Q: What is the target, and where does the binder sit?

A: It is a glycoside hydrolase family 104 protein from Pseudomonadota, possibly a single domain. The site is mostly helical, with some strand and loop residues. Structures and binding outcomes here are all computed, and none has been measured.

Q: The binder is a nanobody, and numbering runs sequentially along each chain.

The target sequence: MIEKLRAALADTNVRAFLHVIRAGEGTADDDGYRRQFGGELFTDFSRHPNRAITKTLGDKQLTSTAAGAYQFLGRTWSECQAALNLPDFSPASQDLAAVFLIARRKGLRACHSRPS

The starting binder: QVQLVESGGGLVQTGGSLRLSCAASGRTYSLGSMGWFRQAPGKEREFVSSISLIDGDTFYANSVKGRFTISRDNAKNTVYLQMNSLKAEDTAVYYCAARYGWSAIPFEPEDYAYWGQGTQVTVSS

Computed backbone of the complex, before any changes:
Amino acid sequence: MIEKLRAALADTNVRAFLHVIRAGEGTADDDGYRRQFGGELFTDFSRHPNRAITKTLGDKQLTSTAAGAYQFLGRTWSECQAALNLPDFSPASQDLAAVFLIARRKGLRACHSRPS
Amino acid sequence: QVQLVESGGGLVQTGGSLRLSCAASGRTYSLGSMGWFRQAPGKEREFVSSISLIDGDTFYANSVKGRFTISRDNAKNTVYLQMNSLKAEDTAVYYCAARYGWSAIPFEPEDYAYWGQGTQVTVSS
Repeated sequence: MIEKLRAALADTNVRAFLHVIRAGEGTADDDGYRRQFGGELFTDFSRHPNRAITKTLGDKQLTSTAAGAYQFLGRTWSECQAALNLPDFSPASQDLAAVFLIARRKGLRACHSRPS
Repeated sequence: QVQLVESGGGLVQTGGSLRLSCAASGRTYSLGSMGWFRQAPGKEREFVSSISLIDGDTFYANSVKGRFTISRDNAKNTVYLQMNSLKAEDTAVYYCAARYGWSAIPFEPEDYAYWGQGTQVTVSS
């Protein structure tokens, strides 16, 4: 499983699609892998920060544990980490988890489509 | 390309219920999240609810919390909005929208890549 995910990450189309996802999350910049919900950065890649952060957007208060380039919720990251035996929350681990979730949703082991 | 088609709108009395559907077709596996917006006459399009197609997280505008429920059926590429306890102020054209990003948090209409044609919901007393 993880070997197919690594092979998928070598595909230029897959990398371009991951970048489109990151753009949609506001994490396409150099600091995107370190971004928490609301924009604050973390520094320790050894684990998902798993902090529930509350921010005000207009008249709404929103609370989320989202972190990293794909804004993984703490519970979603725990699932990916267990399934793939990921050692950390590094950019490489985040990318593998992202491709894993895409493949699971599609019913395939890799995403081959370019974003439109 | 992705196409979105809403259905389920109509005329309903105050206190009634409707279920809206949004069927996605085309390259649907590329979508990360979907949401519902609504626009009443003379008003700007406003966020109603959203759902992540990846992690299942949902968000609701305060005006609809407790009355509306968004859900998904990834196998059918369809998102639903169950609207209960409808009020006159819920009268609007409801639009389905989709984006590549995974987060279900409220985003601005400009952040959505695809839009449906809209379905009219009219709530009468």

Each variant is compared with the template, the best design so far. Are R27K and D57N predicted to make the binder stickier?

A: Binder R27 in CDR1 has no lasting target contact, while D57 in CDR2 rests against target L73. No, the variant is predicted to be far less sticky, and it cannot be placed reliably. Losing the acid near target R75 may matter, but the substitutions are not separated.

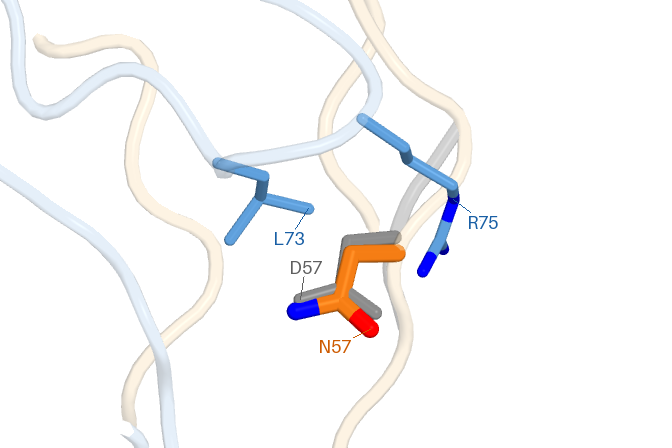
D57N near target L73 and R75, with the old side chain gray, the new one orange and target residues blue. Here and below, any dashes link polar atoms that lie close in one sampled model; a bond that most other predictions lack is treated as absent in the text.

Q: Summarise the predicted consequence of I105T.

A: Binder I105 in CDR3 lies against target F37 and L62. Predicted binding is greatly reduced, with no dependable pose. Threonine is smaller and polar, so it probably suits this hydrophobic patch poorly.

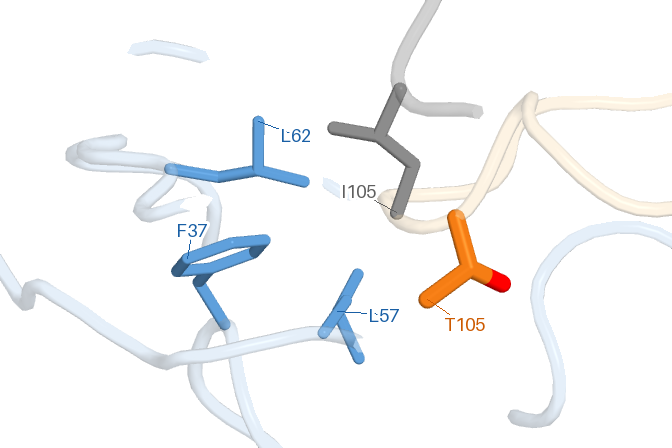
I105T, laid onto the earlier design's pose, with target F37, L57 and L62.

Q: Hypothetically, would S30K with Y100F make binding worse or better?

A: Binder S30 in CDR1 touches target F17, and Y100 in CDR3 touches target V20. Much worse, the prediction says, and the docking becomes uncertain. A charge beside F17 or the missing tyrosine hydroxyl could be responsible.

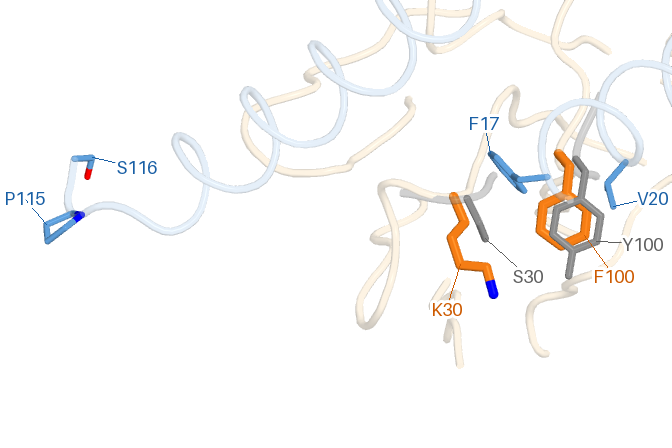
Y100F and S30K with target F17, V20, P115 and S116.

Q: True or false: P106A would outperform the template.

A: Binder P106 in CDR3 leans on target L62. True, it is predicted to outperform it, and becomes the template. The alanine makes no lasting contact, but binder F107 now reaches L62. Binder D57 trades target L73 for a salt bridge with R75, while binder S103 loses its side-chain hydrogen bond to target E25. Removing the rigid proline may let the loop settle differently.

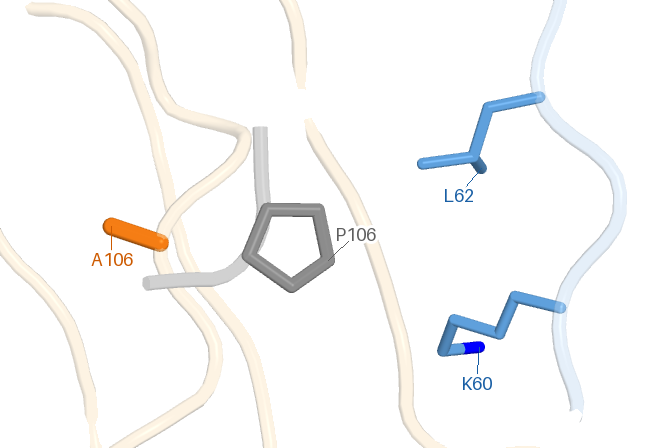
P106A with target K60 and L62.

Q: True or false: Y29F makes this a weaker binder.

A: Binder Y29 in CDR1 lies along target K106 and makes a backbone hydrogen bond with target R105. True, it is predicted to be weaker. Phenylalanine keeps both contacts, though binder D55 loses its backbone hydrogen bond to target R75. The hydroxyl seems useful, but the local contacts do not show why.

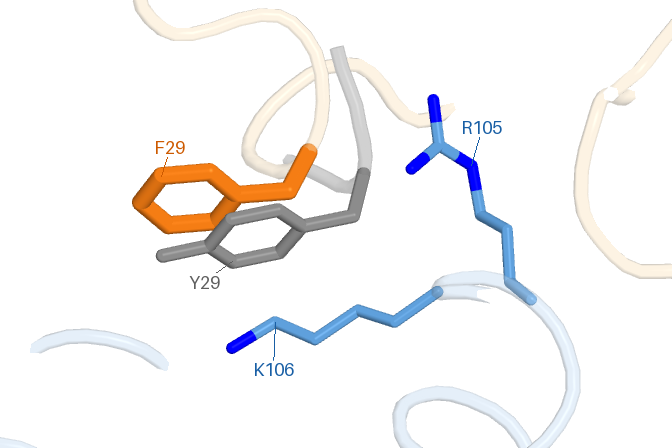
Y29F with target R105 and K106.

Q: Does Y29A make the binder stickier?

A: This replaces the same tyrosine beside target R105 and K106. No, it is predicted to be far less sticky. Both contacts persist, so they alone do not explain the drop. The ring may cover more of the lysine or support CDR1's shape.

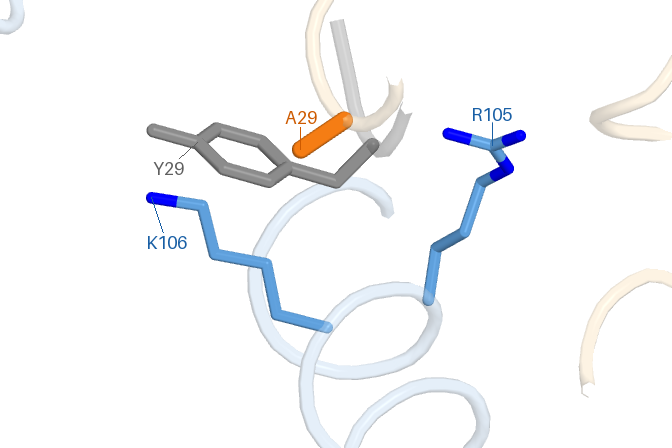
Y29A with target R105 and K106.

Q: Summarise the predicted consequence of L31E with F107Q.

A: Binder L31 in CDR1 hydrogen-bonds to target R105 through the backbone, and binder F107 covers target K60 and L62. Predicted binding falls sharply, leaving no trustworthy pose. Both substitutions turn hydrophobic side chains polar, and either could disrupt packing.

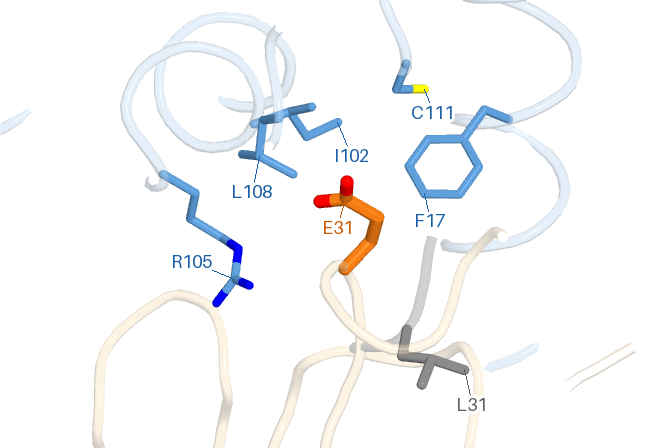
L31E with target F17, I102, R105, L108 and C111.

Q: Would Y29R be worse or better?

A: Again the binder gives up the tyrosine against target R105 and K106. It is predicted to be much worse, with no settled placement. Arginine lacks the ring and may be repelled by target R105, K106 and R109. Tyrosine leads every alternative tried here.

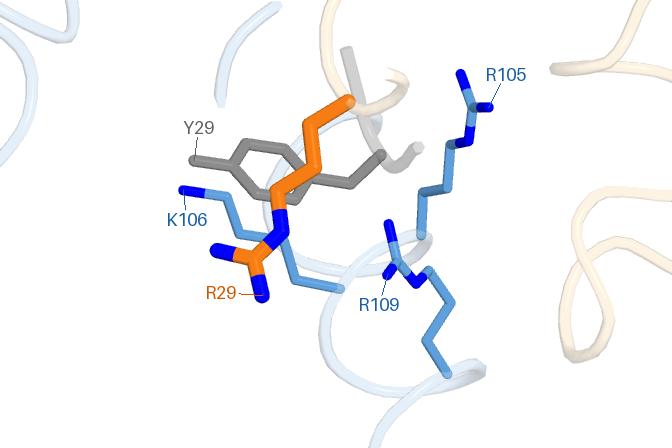
Y29R with target R105, K106 and R109.

Q: True or false: D57G would outperform the template.

A: Binder D57 now forms a salt bridge with target R75. False, it is predicted to underperform. Glycine holds no contact, and the lost charge pair is the likely cost.

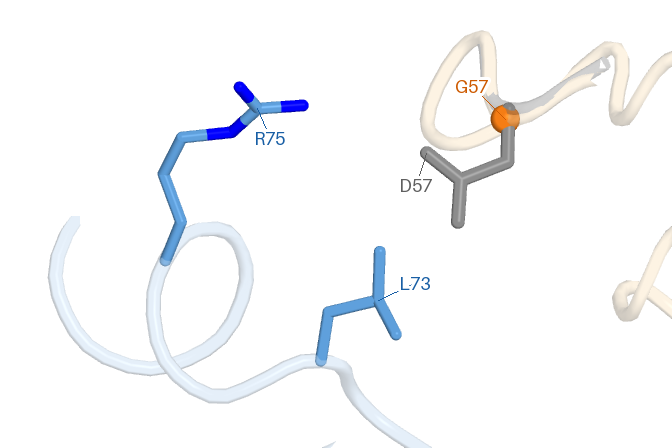
D57G with target L73 and R75.

Q: True or false: T28F with W102S weakens binding.

A: Binder T28 in CDR1 hydrogen-bonds to target R109. Binder W102 in CDR3 nestles among target I21, Y70, F72, A98, L101 and I102, with a backbone hydrogen bond to E25. True, predicted binding is far weaker, and no convincing pose emerges. Serine probably leaves that hydrophobic pocket empty, though T28F may contribute.

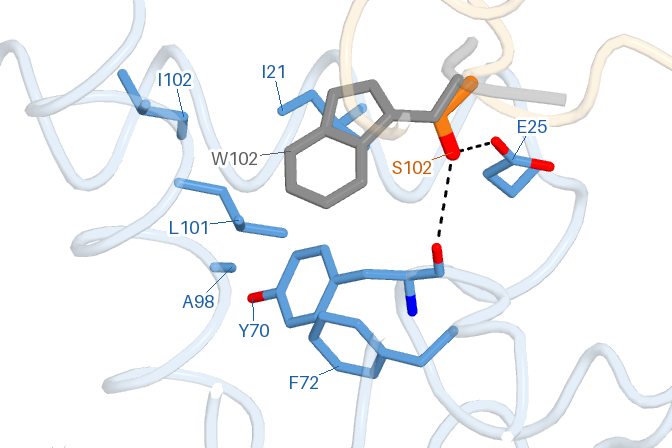
W102S with target I21, E25, Y70, F72, A98, L101 and I102.

Q: Do T28Q and S30L make the binder stickier?

A: Binder T28 has that hydrogen bond to target R109, and S30 touches target F17. Yes, the variant is predicted to be stickier, and it becomes the template. Binder Q28 only grazes target R105, while L30 reaches both F17 and P115 on the target. Added hydrophobic contact plausibly helps, although neither substitution is tried alone.

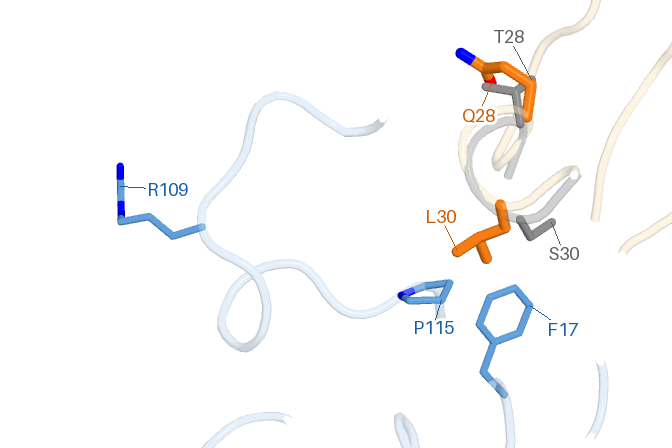
S30L and T28Q with target F17, R109 and P115.

Q: Summarise the predicted consequence of L53R with G101H.

A: Binder L53 in CDR2 rests on target R105, and G101 in CDR3 brushes target I21, G24 and E25. Predicted binding is greatly reduced, and the pose is unresolved. Arginine could repel R105, histidine could crowd the helix, or both.

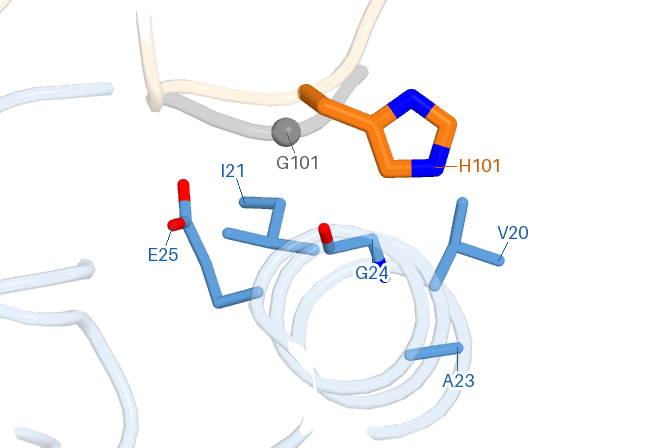
G101H with target V20, I21, A23, G24 and E25.

Q: Would L30M with F107L be worse or better?

A: Binder L30 contacts target F17 and P115, and binder F107 contacts target K60 and L62. Much worse, by prediction. Methionine keeps only F17 and the new leucine loses steady contact, although binder Y29 gains target R109. Both positions shed packing, so hydrophobicity without the matching shape seems insufficient.

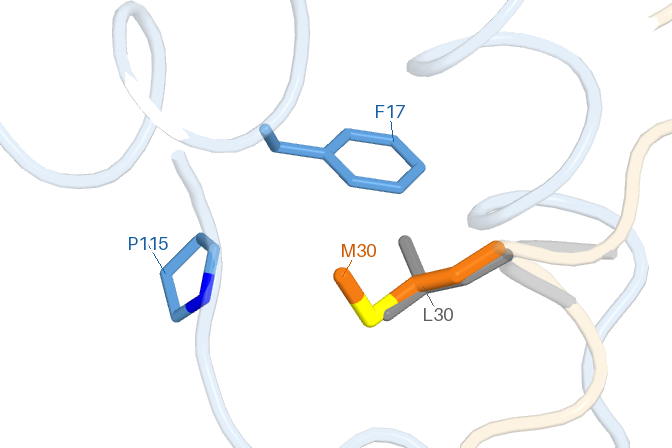
L30M with target F17 and P115.

Q: True or false: S103P would outperform the template.

A: Binder S103 in CDR3 makes a backbone hydrogen bond with target E25. False, it is predicted to underperform badly, with no reliable placement. Proline has no backbone NH to donate and restricts the loop, which probably breaks this link.

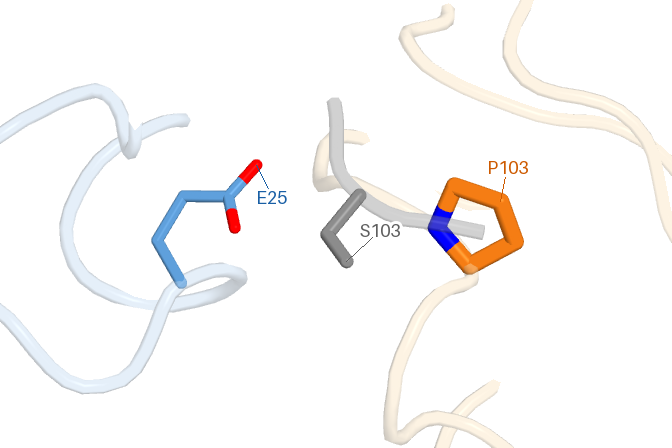
S103P, laid onto the earlier design's pose, with target E25.

Q: True or false: G101A with W102F weakens binding.

A: Binder G101 skims target I21, G24 and E25, while W102 fills the hydrophobic pocket and bonds to E25 through its backbone. False, binding is predicted to be stronger, and both substitutions are kept. Binder A101 sits against target G24 and E25. Binder F102 loses target F72 but retains the other pocket contacts and the hydrogen bond, and binder I54 gains target L101. A methyl group and a smaller ring may fit more snugly together, but their separate effects are unknown.

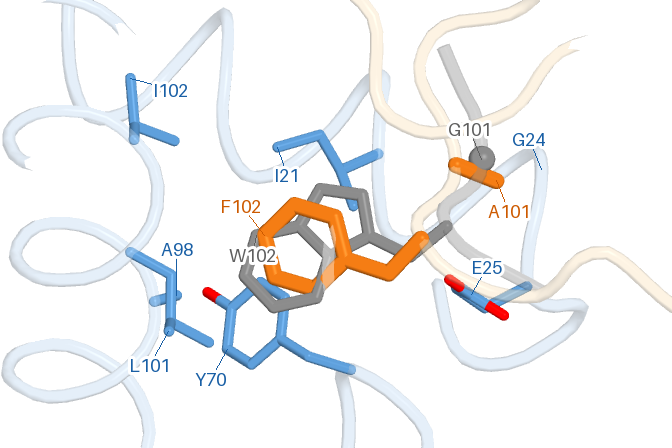
W102F and G101A with target I21, G24, E25, Y70, A98, L101 and I102.

Q: Which design is best overall?

A: The one carrying T28Q, S30L, G101A, W102F and P106A. It is predicted to bind far better than the start, with a confidently modelled interface.

Its sequence: QVQLVESGGGLVQTGGSLRLSCAASGRQYLLGSMGWFRQAPGKEREFVSSISLIDGDTFYANSVKGRFTISRDNAKNTVYLQMNSLKAEDTAVYYCAARYAFSAIAFEPEDYAYWGQGTQVTVSS

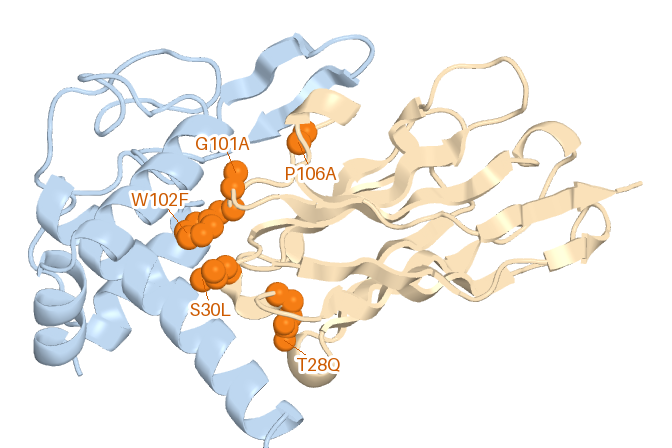
The final complex, with the target pale blue, the binder pale orange and side chains that differ from the start as orange spheres.

Q: What does this target want from a binder?

A: The predictions favor a hydrophobic CDR3 held by backbone hydrogen bonds. Binder position 102 suits an aromatic ring in the pocket around target I21, Y70 and L101. Beside it, a small residue at 101 fits the helix, and 103 keeps its backbone NH for target E25. Binder I105 and F107 cover the patch around target L62, with alanine preferred to proline between them.

Elsewhere, they favor binder Y29 against target K106, leucine at 30 against target F17, and aspartate at 57 opposite target R75. The final model also has framework contacts, such as binder N62 with target D59, which no variant probes.

They disfavor threonine at binder 105, proline at 103, glycine at 57 and replacing Y29. Serine at 102, bulk at 101, replacing F107 and positive charge at 30 or 53 also look unfavorable, though that evidence comes only from paired substitutions.